# Mutating a minibinder against a Porphyromonadaceae NAD kinase

Target, NAD kinase: MEIAVFGSQHKVDQAENIVHFICQLSQIAKLSVERQFYGFIRRSLGLKIECNILDEETLPTANYVVSIGGDGTFLRAARYIGATEIPIWGINSGRLGFLTDADCSEAIGLIDKLVEGIFELESRSILQIEVGDHYIGHALNEAAIMKRETGSIITIDTYLGDDYLAAYDADGLIIATPTGSTAYSLSVNGPLIMPHSQDFVLSPIAPHTLNMRPLVVPDNTIISMTVSSRSDSFLLSLDGKASPFDCGEPIRIRKADYSIRLMKVANHSFADTLRKKLMWGAAVRS

Starting binder, 92 residues: GRRFVKVVEAEKVFPVPKDDKEKLVEAVKKLLKDNGFDVEDIDEEMVDNGNFSFNYESDDDGDIHFYWILIQLEYNEKKESYTIAASAYKIQ

The predicted pose of the binder on its target:
Amino acid sequence: MEIAVFGSQHKVDQAENIVHFICQLSQIAKLSVERQFYGFIRRSLGLKIECNILDEETLPTANYVVSIGGDGTFLRAARYIGATEIPIWGINSGRLGFLTDADCSEAIGLIDKLVEGIFELESRSILQIEVGDHYIGHALNEAAIMKRETGSIITIDTYLGDDYLAAYDADGLIIATPTGSTAYSLSVNGPLIMPHSQDFVLSPIAPHTLNMRPLVVPDNTIISMTVSSRSDSFLLSLDGKASPFDCGEPIRIRKADYSIRLMKVANHSFADTLRKKLMWGAAVRS
Amino acid sequence: GRRFVKVVEAEKVFPVPKDDKEKLVEAVKKLLKDNGFDVEDIDEEMVDNGNFSFNYESDDDGDIHFYWILIQLEYNEKKESYTIAASAYKIQ
Repeated sequence: MEIAVFGSQHKVDQAENIVHFICQLSQIAKLSVERQFYGFIRRSLGLKIECNILDEETLPTANYVVSIGGDGTFLRAARYIGATEIPIWGINSGRLGFLTDADCSEAIGLIDKLVEGIFELESRSILQIEVGDHYIGHALNEAAIMKRETGSIITIDTYLGDDYLAAYDADGLIIATPTGSTAYSLSVNGPLIMPHSQDFVLSPIAPHTLNMRPLVVPDNTIISMTVSSRSDSFLLSLDGKASPFDCGEPIRIRKADYSIRLMKVANHSFADTLRKKLMWGAAVRS
Repeated sequence: GRRFVKVVEAEKVFPVPKDDKEKLVEAVKKLLKDNGFDVEDIDEEMVDNGNFSFNYESDDDGDIHFYWILIQLEYNEKKESYTIAASAYKIQ
């Protein structure tokens, strides 16, 4: 059994538990470790284990991927997995998240379930983004079209399939997956969307146009947009990584042909996470 | 209805050497802190991408506030400095 391991590259709150967990994993699997995390393990945690350094530029061959950290570490691991759909186990190293299944101390006690295959897989939809006829990338949480200059706005002419929707005069427009509805817009920008729902949400950023509200659409919708701006440019952000583009070519956003396969080994419910992370339904205390 | 409302728009020039990622992280954190955001989870990988965005959550005694923050970085070779712009949006 072969496991690829990604980890946080800055201080972690559970250093002893991280060391213990990695040691336990190394006893049941051949490990390939993200280069930056390997350096952190050796120098900062003093851990010496027998493992390979992960070649992040070749096709993934691991049976599973383990992500130790927060959402940023998880997103790096997800980009490495790509279309291979290798299952990923999210382990938090301090802060509870919607993408993590367990903390390190829990995960140590769950390794036997991993070995025995006693876990469920939860699929998370992914956005695919094209500009013109060219593939640009994917996003697990969201794609955002944004103005490039401070003090200006952009116009985004938007279609749902062949149906004209609107011209968004705004700082930008966000297209989010169900996963992204809990990463950014948790309780405020529109409905929280259950992870298995087949929907995307369109959320305007600081709109100047009347009656613009978040709009939920089926995830089989192809969203086409044409941007106009005074500088003839805009930013396209995919899961927080922004690049400049010239106006002129249509942007097309659709559901990718693959999904992220989350391993639910501890299998905490979505409702449990809402209560713990967002105080969902908690009584107000004076 | 609810929409993202811009609550901060700030821009400042920092005399940070080109590709000094550690100092660039510090400059971004300083700009954000000066505008009311105490952000610890900015690392060298994020600034290496140039322009980036992230979610920020503040906990005001159980009253959770969510922001979306965009950072734009532009290096000026002649002045040997970065222009750093920050925009913060809150759901209203």

The site combines hydrophobic target residues (M146, I174, I205, L235) with charged ones (K147, R148, D171). The binder meets it with four strands and hydrogen-bonds, backbone to backbone, with target A206 and G240. All structures and effects here are computed, and none comes from measurement. Mutated positions always belong to the binder.

## Step 1: D48->A and N51->A

D48, in helix 2, has no stable target contact, while N51, in strand 2, rests against target A242. With these mutations, predicted binding improves greatly, and the variant becomes the running best.

A51 touches target L235 and A242 and forms a backbone hydrogen bond with A242. Binder Y89 also gains contact with target M146. A small nonpolar side chain may let strand 2 settle closer, though D48->A could contribute too.

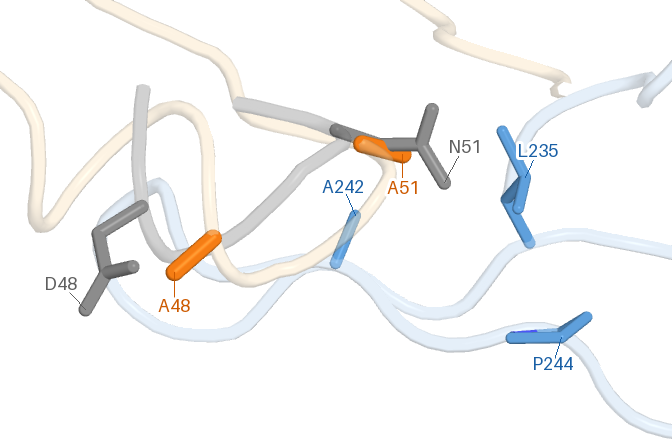
N51->A and D48->A with target L235, A242 and P244, showing old side chains in gray, new ones in orange and target residues in blue. These views use one predicted model apiece and draw its polar contacts as dashes; the text goes by what most predictions agree on, which may be fewer bonds.

## Step 2: R3->L and E57->V

R3, in strand 1, has no lasting contact, and E57, in strand 2, grazes target R95. Modelled target engagement falls far below that of the running best, so neither mutation is kept.

L3 reaches target P214, but V57 contacts nothing and binder N55 leaves target Y184. Losing an acid near R95 may cost more than the new hydrophobic contact returns.

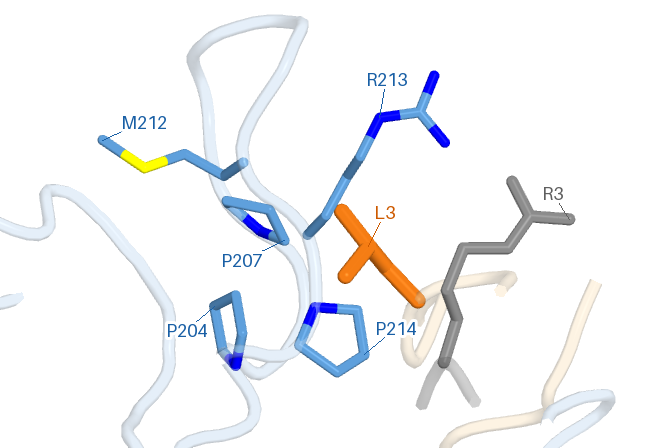
R3->L near target P204, P207 and P214.

## Step 3: E9->H and Q92->T

E9, in strand 1, forms a salt bridge with target K147 and lies against T150, close to the like-charged D171. Q92, ending strand 4, has no steady partner. Predicted recognition of the target is much poorer, and the pair is dropped.

The variant cannot be placed reliably on the target. Histidine cannot supply the negative charge that suits K147, making E9->H the likelier cause.

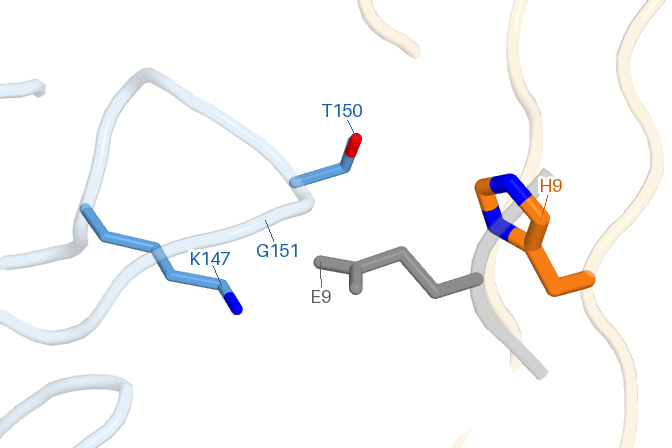
E9->H beside target K147, T150 and G151.

## Step 4: A51->Y and F66->Y

A51 sits against target L235 and A242, and F66, in strand 3, touches target L186. Expected binding strength shrinks sharply, leaving the running best unchanged.

No dependable bound arrangement emerges. Tyrosine is probably too large where alanine lies close to the target, although the added hydroxyl at 66 may also interfere.

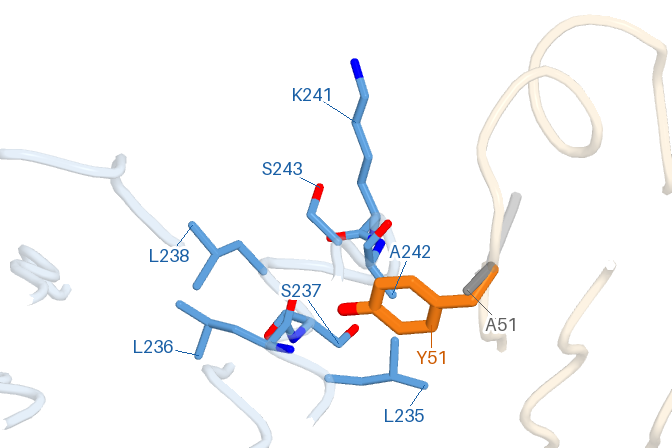
A51->Y overlaid on the earlier design's pose, near target L235, S237 and A242.

## Step 5: E11->S and S53->T

E11, in strand 1, hydrogen-bonds to target T150. S53, in strand 2, hydrogen-bonds to target S237 and pairs its backbone with G240. Predicted binding improves, and both mutations join the running best.

S11 gives up the T150 bond, while T53 retains both of serine's interactions. Threonine's preference for strands may steady this edge, but the contacts alone do not explain the gain.

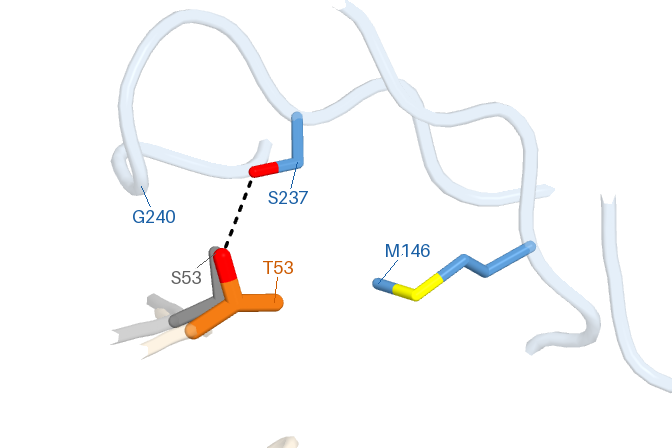
S53->T with target M146, S237 and G240.

## Step 6: I42->V and H65->N

Neither I42, in a loop, nor H65, in strand 3, holds a target contact. Computed engagement is comparable to the running best, which stays in place.

The new residues also make no stable contact, which probably explains the tolerance. Binder R2 gains a hydrogen bond to the backbone of target P191 without evident benefit.

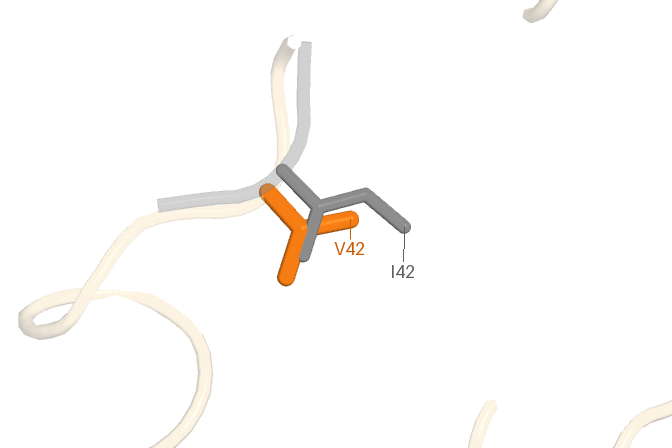
I42->V, with no target residue close enough to draw.

## Step 7: Q72->E and A85->R

Q72, in strand 3, hydrogen-bonds to the backbone of target R148 and lies against R148 and L235. A85, in strand 4, brushes target T150. Modelled recognition is far poorer, and the variant is set aside.

Its position on the target is uncertain. Glutamate lacks glutamine's hydrogen-bond donor, while R85 would bring bulk and positive charge toward the basic K147 and R148. Either could be responsible.

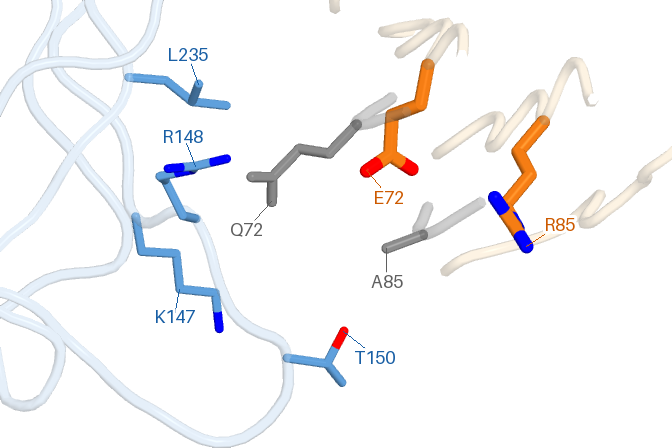
Q72->E and A85->R around target K147, R148, T150 and L235.

## Step 8: S11->E and V13->T

S11 and V13, both in strand 1, lack steady target contacts. Predicted binding strength persists at about the same level, and the running best stands.

The restored E11 only skims target T150, and T13 finds no partner. This hints that step 5 owed more to T53, although V13->T prevents a clean comparison.

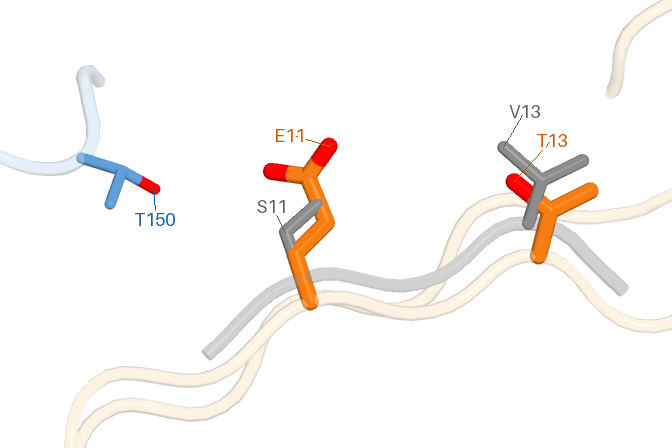
S11->E and V13->T with target T150.

## Step 9: R2->G and S58->A

R2, in a loop, hydrogen-bonds to target S181, touches P214 and pairs its backbone with N189. S58, in strand 2, has no stable contact. Expected binding is essentially unaffected, and the mutations are not adopted.

G2 retains only the backbone bond to N189, and A58 stays out of contact. The arginine side chain therefore seems dispensable.

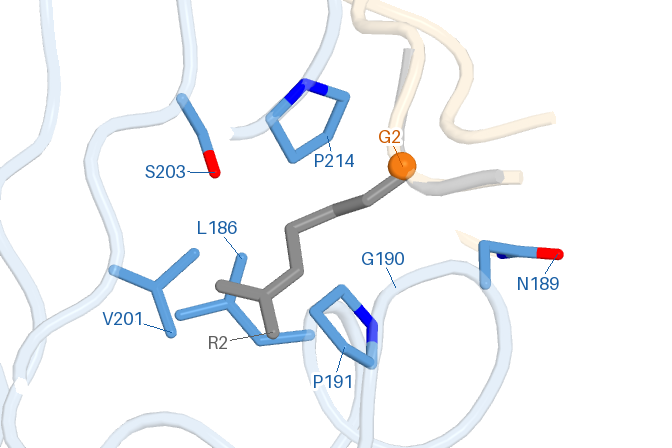
R2->G near target N189, P191 and P214.

## Step 10: F4->N and Q92->P

F4, in strand 1, nestles against target I174, S203 and I205, with a backbone bond to A206. Q92 lightly touches target N189. Modelled engagement is greatly reduced, so the running best holds.

N4 hydrogen-bonds to the backbone of target V188, P204 and A206, while P92 has no lasting contact. The binder shifts: F66 and I91 find new contacts, but A51, W68 and L70 lose packing on target A242, I174 and L235, respectively. Polar bonds apparently cannot replace the buried ring, though proline may also distort strand 4.

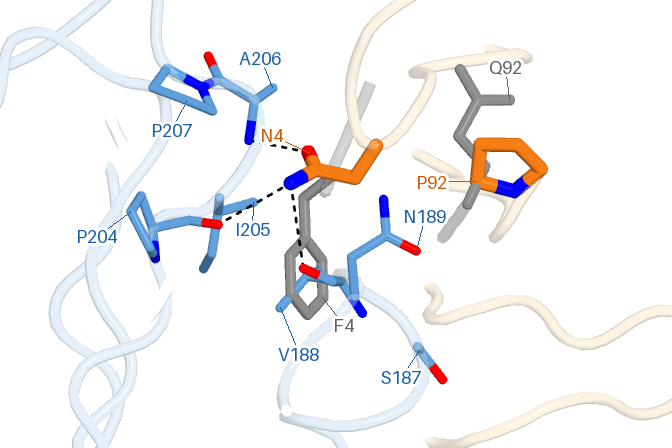
F4->N and Q92->P with target V188, N189, P204, I205 and A206.

## Step 11: A51->T and T53->S

A51 contacts target L235 and A242, and T53 bonds to target S237 and G240. Predicted recognition is much poorer, and both mutations are discarded.

The backbone bonds survive, but T51 loses L235 and S53 loses S237. The binder moves, gaining contacts around target S187 to N189 while W68 leaves I174 and L70 leaves M146 and L235. Serine bonded to S237 in earlier designs, so crowding by the branched T51 is a plausible cause.

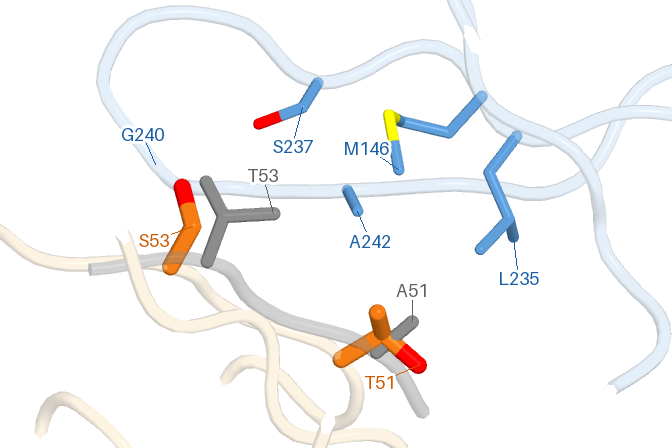
A51->T and T53->S with target L235, S237, G240 and A242.

## Step 12: R2->W and Q72->L

R2 contacts target S181, N189 and P214, while Q72 bonds to the target's R148 backbone and touches L235. Computed binding strength shrinks substantially, and the pair is not retained.

W2 lies against target G190, P191 and P214 but lacks the N189 bond. L72 still touches R148, without the hydrogen bond or L235. Binder E9, N49 and A51 each lose an interaction too. The missing amide at 72 may loosen this side, though tryptophan's bulk could contribute.

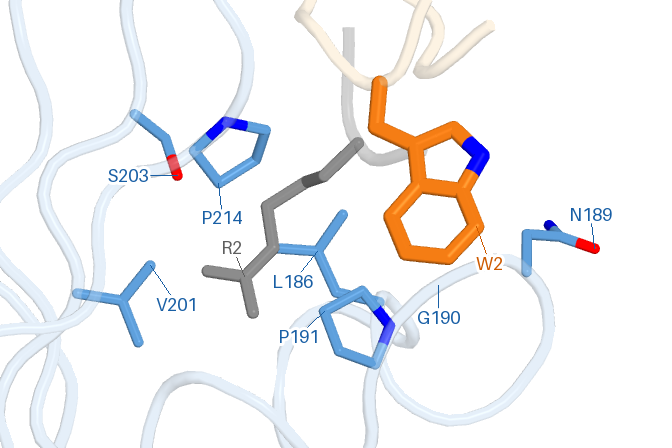
R2->W near target G190, P191 and P214.

## Step 13: G1->T and Q72->G

G1, at the N-terminus, grazes target N189 and P214, and Q72 contacts target R148 and L235. Predicted binding suffers badly, and the running best remains.

The variant has no well-defined placement. Glycine removes the side-chain contacts at 72 and may weaken the strand. Every replacement of Q72 so far accompanies a large loss, although each comes with another mutation.

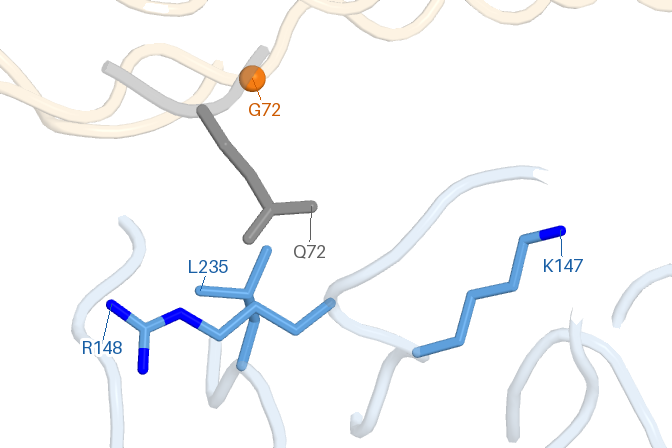
Q72->G beside target K147, R148 and L235.

## Step 14: R2->K and L70->K

R2 reaches target S181, N189 and P214. L70, in strand 3, sits against target M146 and L235. Expected engagement is far below that of the running best, and neither mutation is carried forward.

No trustworthy complex is predicted. Since position 2 tolerates even glycine, the likelier cause is burying the charge of K70 between hydrophobic residues.

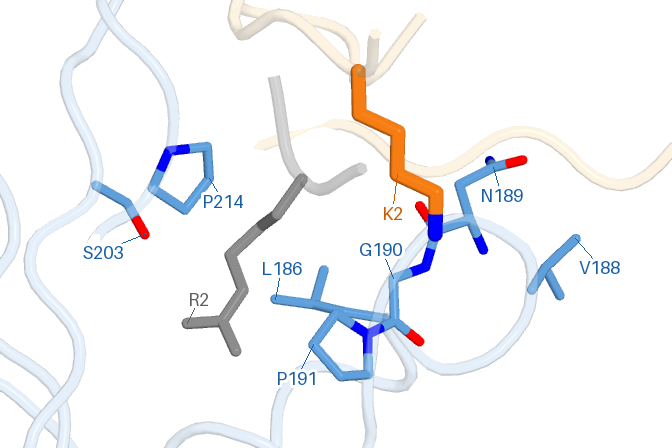
R2->K overlaid on the earlier design's pose, near target N189, P191 and P214.

## The overall best design

The best design comes from step 5 and carries E11->S, D48->A, N51->A and S53->T. Its interface is modelled with confidence, and its predicted binding is far better than the starting binder's.

Final binder: GRRFVKVVEASKVFPVPKDDKEKLVEAVKKLLKDNGFDVEDIDEEMVANGAFTFNYESDDDGDIHFYWILIQLEYNEKKESYTIAASAYKIQ

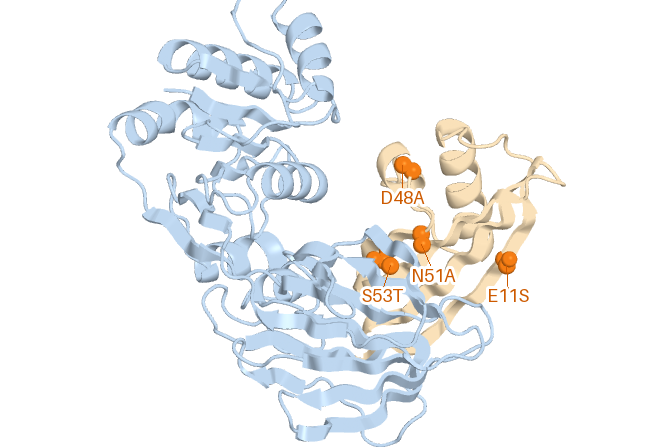
The final complex, with the target in pale blue, the binder in pale orange and side chains that differ from the start as orange spheres.

## What this target wants

The predictions favor a hydrophobic center: binder F4 on target I174 and I205, W68 on M146 and I174, and L70 on M146 and L235. Binder Y89 adds packing on I205 and a hydrogen bond to D171, though neither it nor W68 is tested by mutation. Along strand 2, they favor a small alanine at 51 and threonine at 53, whose backbones pair with target A242 and G240.

Around this center, they favor glutamine at 72 for the target's R148 backbone, and glutamates at 9 and 57 to form salt bridges with target K147 and R95. Binder positions 11, 13, 42, 58 and 65 appear tolerant, and position 2 accepts glycine.

Because the mutations come in pairs, each preference is an inference. The predictions argue against larger residues at 51, polar or charged residues at 4 and 70, replacing Q72, and removing the acids that face the target's basic residues.